# Reshaping a minibinder's interface with an AsnC family regulator

The starting design is a 78-residue minibinder that lays its first and third helices against a transcriptional regulator of the AsnC family.

Target: MADEEIASDTEYESAVENDDGVDIDSIDEGVLFALQRDARKVTINEIAEYVDVSPSTVRNRIDNMEEEGVIEGYEPKINYEKAGFSLRLLFICTADPNDRTNVASDVLDIVGVVNVIEMITSENNLYIETIATGTGDLIRLTNELNEYGLNVHSSEIITKNYSQPWGHFKQDISQ

Starting binder: SEEEQKKVIDRISEKLDKIIEIVMKNGSAGPLDEEEVDELEKMIDEALDDENFGPFMKLIVSNLKSVFEQILELYKNR

On binder helix 1, S13 and D17 hydrogen-bond to T135, near the start of a target helix. Binder helix 3 follows that helix with F56, L59, I60, N63 and L64, then reaches a target strand, where the binder's Q70 bonds to the backbone of S155 and I157.

All structures and effects here are computed predictions, with no experimental confirmation. Each design makes one or two swaps in the template, the best binder so far, and is compared with it.

## 1. I9K + F56Y

I9K + F56Y in the binder is predicted to leave binding about as it is. Lysine at 9 loses most of isoleucine's contact with target I139. Tyrosine at 56 trades packing against target N143 and N146 for a hydrogen bond to N143. The swaps may each be harmless or may offset each other, and neither is kept.

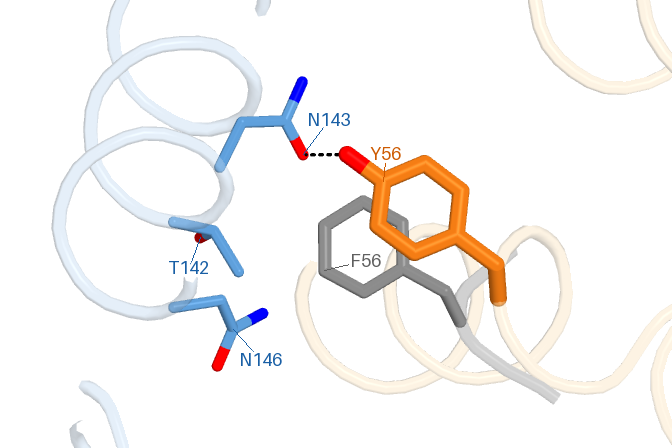
F56Y beside target T142, N143 and N146, with the old side chain gray, the new one orange and target residues blue. Each close-up shows one of several predicted models, with close polar atoms joined by dashes; the text counts only contacts that most of the models share.

## 2. I9V + K25N

Per the model, I9V + K25N probably does not alter affinity. The shorter valine only grazes target I139, and asparagine gives up lysine's contact with target S86. Both helix 1 contacts fade at no evident cost, suggesting that neither contributes much. The template stays.

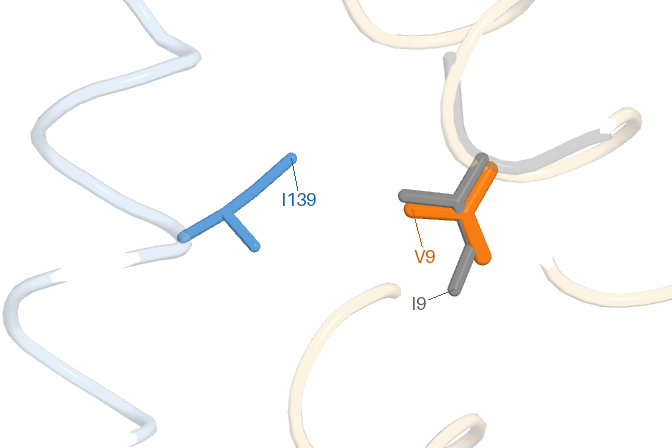
I9V beside target I139.

## 3. F56L + L74I

With F56L + L74I, predicted affinity improves. Leucine at 56 keeps the contact with target N146 and lets go of N143. Farther along helix 3, isoleucine at 74 rests on target I157 instead of T159. Binder I60 also gains target T142, so the helix may settle more snugly, though neither swap can be credited alone. This design becomes the template.

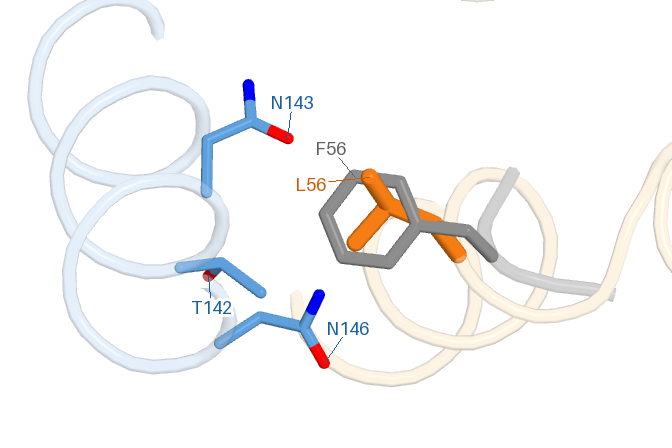
F56L with target T142, N143 and N146.

## 4. K25E + L59I

K25E + L59I is expected to leave binding much the same. Glutamate at 25 still touches target S86 and adds a hydrogen bond to it, while isoleucine at 59 draws away from target T142 and V152. A gain could be masking a loss, which this pair alone cannot reveal. Neither swap is kept.

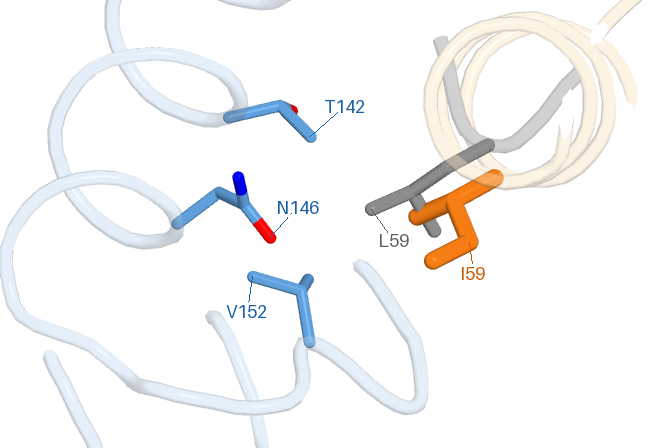
L59I with target T142, N146 and V152.

## 5. L59I

According to the model, L59I alone probably makes little difference to affinity. Leucine's packing against target T142 and V152 again dwindles, so close contact here seems dispensable. This also suggests that the hydrogen bond from K25E added little in the previous design. The template is unchanged.

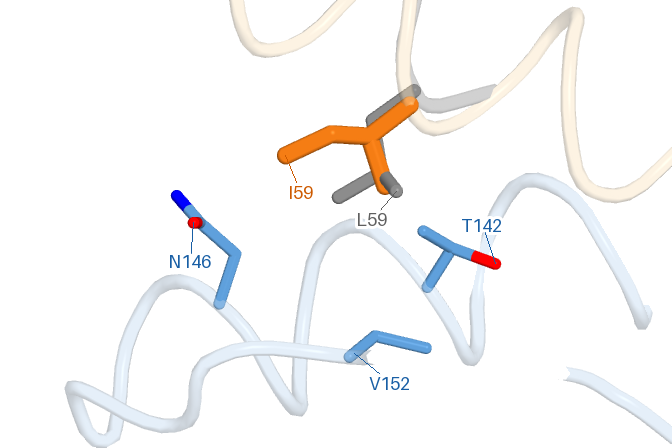
L59I beside target T142, N146 and V152.

## 6. L59W + I71W

With L59W + I71W, predicted affinity worsens. Tryptophan at 59 keeps target T142 and V152, adds F91 and N146, and hydrogen-bonds to S155. Tryptophan at 71 leaves target I157 for S86. Meanwhile, binder L64 loses target L138 and I139, and binder V67 loses L138. The bulky rings may prop the middle of helix 3 off this hydrophobic patch, and either could be responsible. Both are dropped.

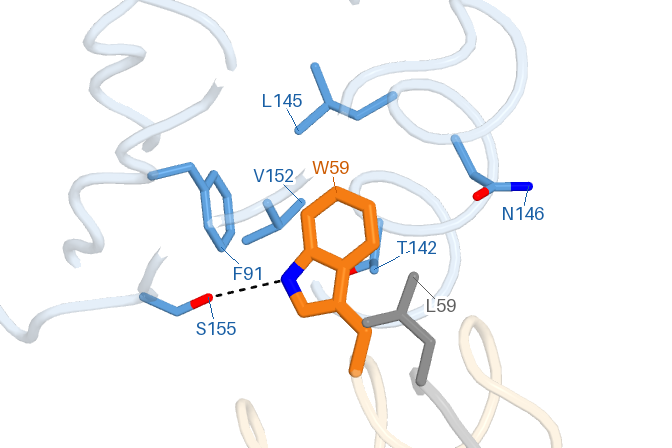
L59W among target F91, T142, L145, N146, V152 and S155.

## 7. D17L + N63I

D17L + N63I leaves modelled binding about level. Leucine at 17 cannot make aspartate's hydrogen bonds to target T135, and binder L64 loses that residue too. Isoleucine at 63 exchanges a hydrogen bond to target T142 for packing against L138, S154 and S155. A loss on helix 1 may cancel a gain on helix 3. The template stays.

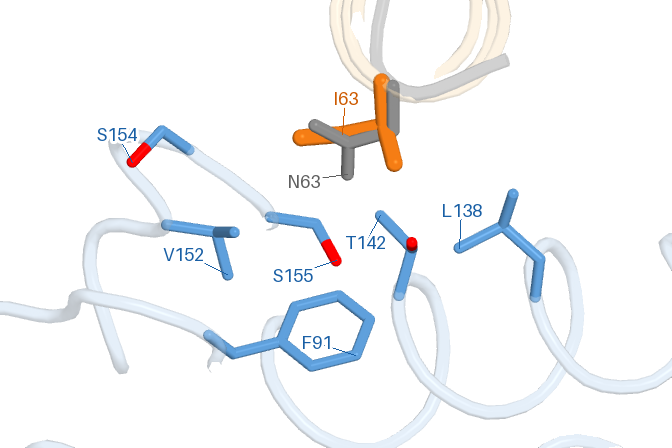
N63I among target F91, L138, T142, V152, S154 and S155.

## 8. M24N

Per the model, M24N probably leaves affinity where it is. Methionine at this helix 1 position only brushes target E81 and S86, whereas asparagine hydrogen-bonds to S86. A bond at the rim of an interface competes with water, which may explain the lack of benefit. The swap is not kept.

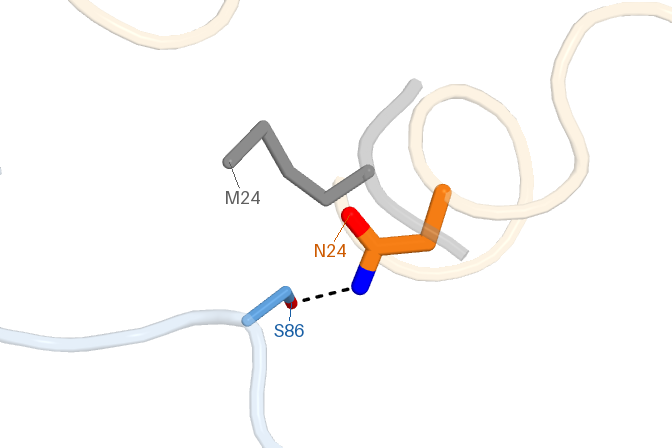
M24N beside target S86.

## 9. N63L

With N63L, computed affinity improves. In the middle of helix 3, asparagine's hydrogen bond to target T142 gives way to leucine packing against T142, S154 and S155. Binder D17 gains target G134, while binder S66 loses its bond to the target S155 backbone. Nonpolar packing between the target's helix and strand appears to be worth more than those polar links. This design becomes the template.

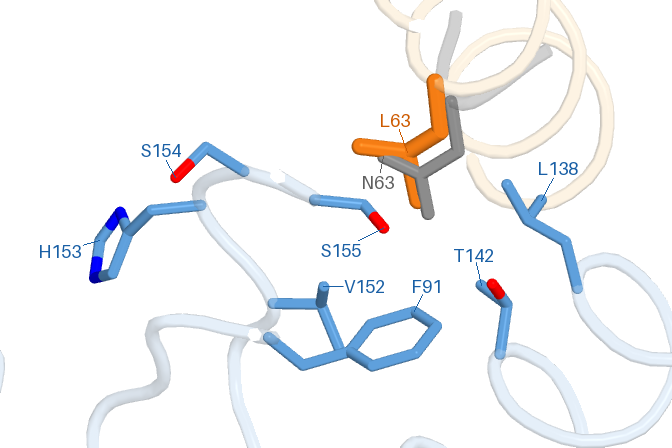
N63L among target F91, L138, T142, V152, H153, S154 and S155.

## 10. S13M

S13M in the binder is predicted to weaken binding. Serine hydrogen-bonds to target T135 and the backbone of G136, while methionine merely lies against T135 and I139. Binder I9, D17 and L56 also lose packing contacts. A small hydroxyl group plausibly suits the start of the target helix, where backbone groups lack partners, better than a long nonpolar chain does. Serine stays.

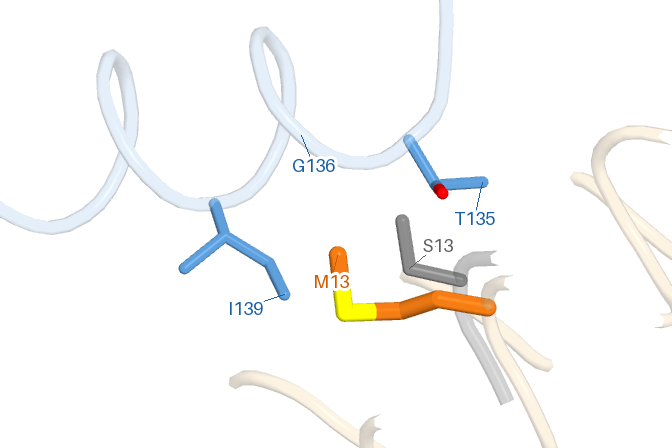
S13M with target T135, G136 and I139.

## 11. L64Y

Per the model, L64Y probably lowers affinity sharply. Tyrosine touches the same target residues as leucine, T135, L138 and I139, so its own contacts do not explain the drop. Elsewhere, binder I9, D17 and L56 lose target I139, G134 and N146, respectively. The larger ring may shift the binder's seating. Leucine stays.

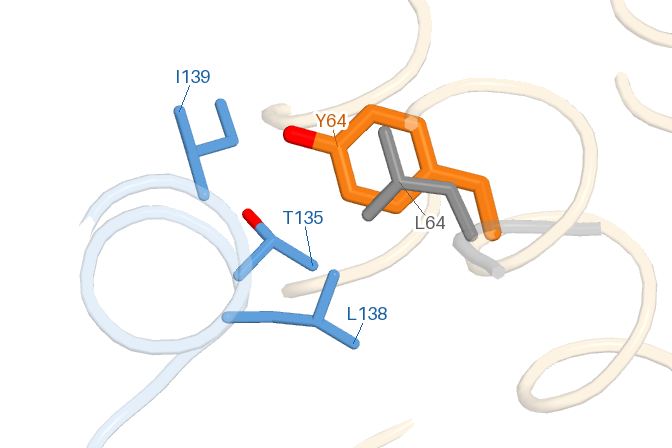
L64Y with target T135, L138 and I139.

## 12. D17E

With D17E, predicted affinity falls. Glutamate keeps the charge, the contact with target G134 and the hydrogen bonds to T135, but no longer packs against T135. Binder I9 also loses target I139. The extra methylene may preserve the bonds only at the price of a looser fit. The swap is dropped.

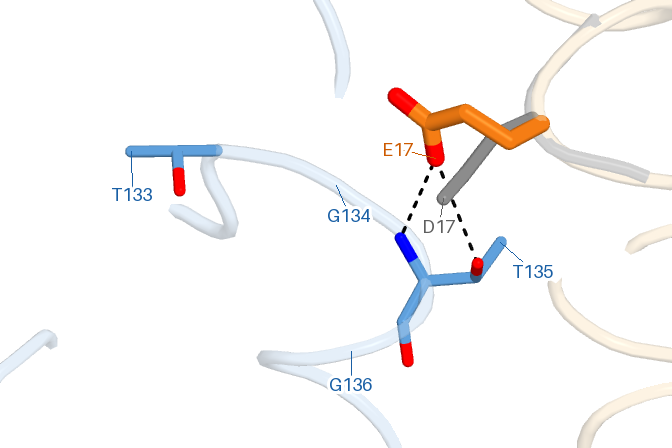
D17E with target T133, G134, T135 and G136.

## 13. L64E

L64E is expected to weaken binding. Glutamate scarcely meets target T135, L138 and I139, which leucine covers, and binder S13 loses its hydrogen bonds to T135. A carboxylate is costly to bury and probably suits this largely nonpolar patch poorly. The template keeps leucine.

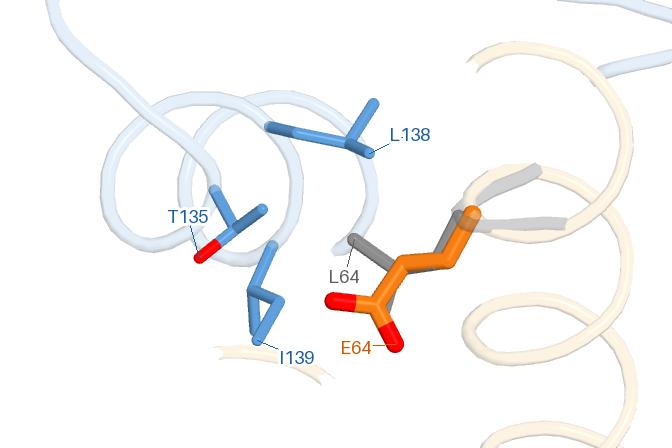
L64E with target T135, L138 and I139.

## 14. D10G

The model suggests that D10G does not appreciably alter affinity. Neither residue at this helix 1 position makes lasting contact with the target, and binder L63 loses target S155 without evident cost. Glycine often destabilizes helices, but no penalty shows here. The swap is not kept.

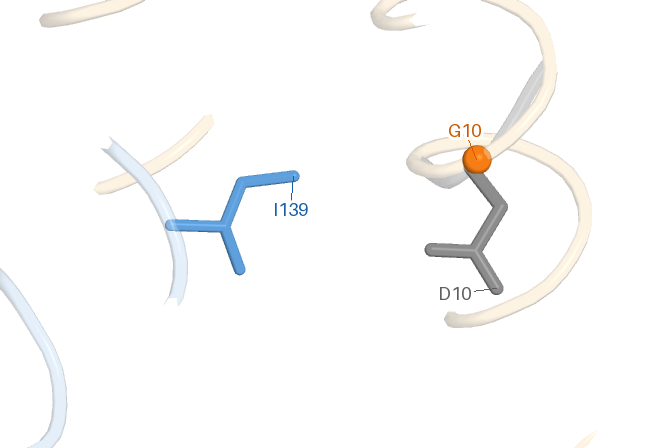
D10G shown with target I139.

## 15. S13D + L56I

With S13D + L56I, predicted affinity worsens greatly. Aspartate retains the hydrogen bonds to target T135 and G136 and also presses against T135 and I139. Isoleucine at 56 largely loses target N146, and binder I9 loses target I139. Crowding a charge into position 13 could be the cause, but so could the looser contact at 56. Both swaps are dropped.

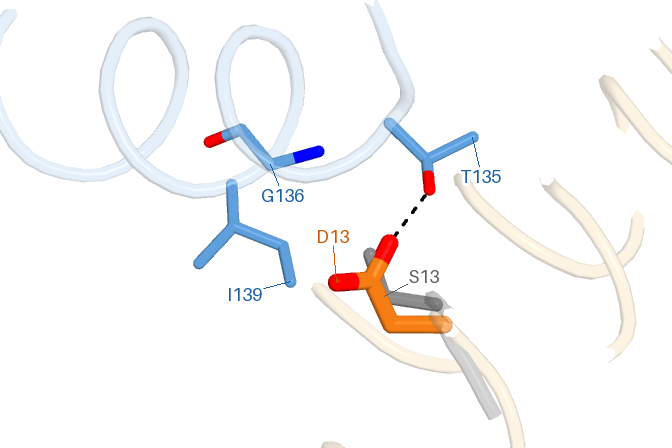
S13D with target T135, G136 and I139.

## 16. L63V

Per the model, L63V probably maintains affinity. Valine touches target F91 in place of T142, S154 and S155. Binder S66 regains its bond to the target S155 backbone, and binder I20 meets target L87. The site seems to accept more than one aliphatic shape. With no clear gain, leucine stays.

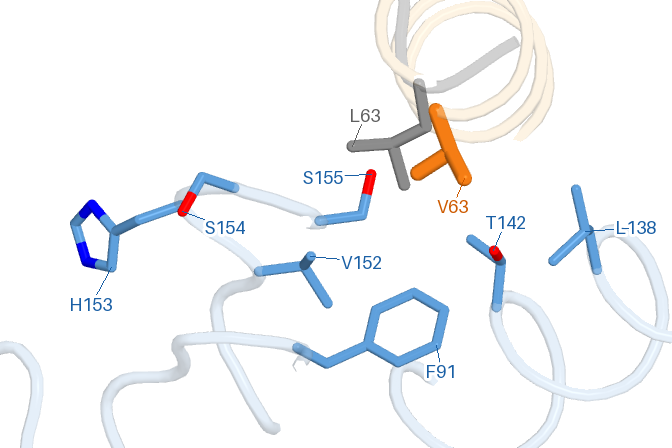
L63V among target F91, L138, T142, V152, H153, S154 and S155.

## 17. S13L

S13L in the binder is predicted to weaken binding severely. Its backbone still bonds to target T135, but serine's side-chain bonds to T135 and G136 give way to packing against T135 and I139. Binder I9, D17 and L56 lose contacts, as with methionine. Every replacement tried here is larger than serine, so limited room is a plausible common cause. The swap is dropped.

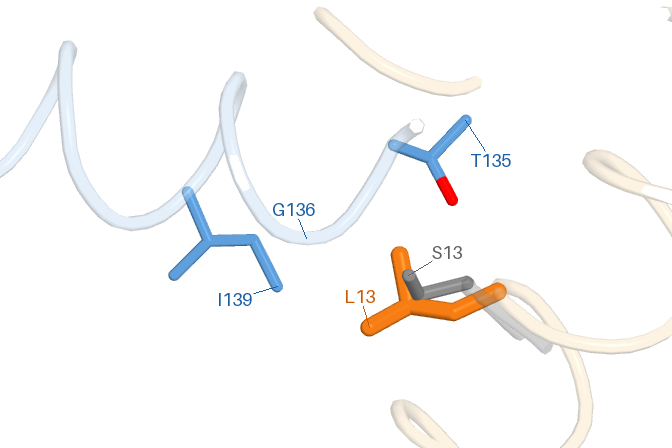
S13L with target T135, G136 and I139.

## The resulting binder

The best overall is design 9, which carries F56L + N63L + L74I. Its predicted binding is far better than the starting design's, and its interface is modelled with confidence.

Final binder: SEEEQKKVIDRISEKLDKIIEIVMKNGSAGPLDEEEVDELEKMIDEALDDENFGPLMKLIVSLLKSVFEQILEIYKNR

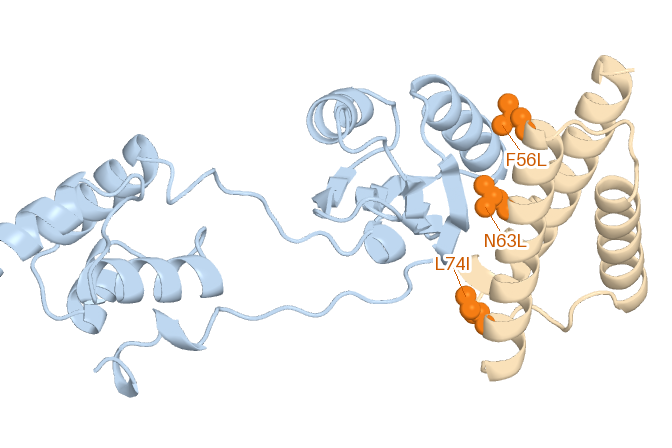
The whole final complex, with the target pale blue, the binder pale orange and side chains that differ from the start as orange spheres.

## What this target wants

On binder helix 1, the predictions favor short polar side chains at the start of the target helix: S13 bonding to target T135 and G136, and D17 bonding to T135.

On helix 3, they favor medium-sized aliphatic side chains. Binder L64 covers target T135, L138 and I139, and leucine or valine at 63 sits between the target's helix and strand. Binder L56 and I74 are favored as a pair, although the I74 contact does not persist in the final model. Binder I60 packs against the target helix and Q70 bonds to the strand's backbone, but neither is tested by a swap.

The predictions argue against larger residues at 13, lengthening D17 to glutamate, tyrosine or glutamate at 64, and paired tryptophans at 59 and 71. Added hydrogen bonds to target S86 bring no evident benefit. A close fit around target T135, L138 and I139 appears to matter more than extra contacts at the rim.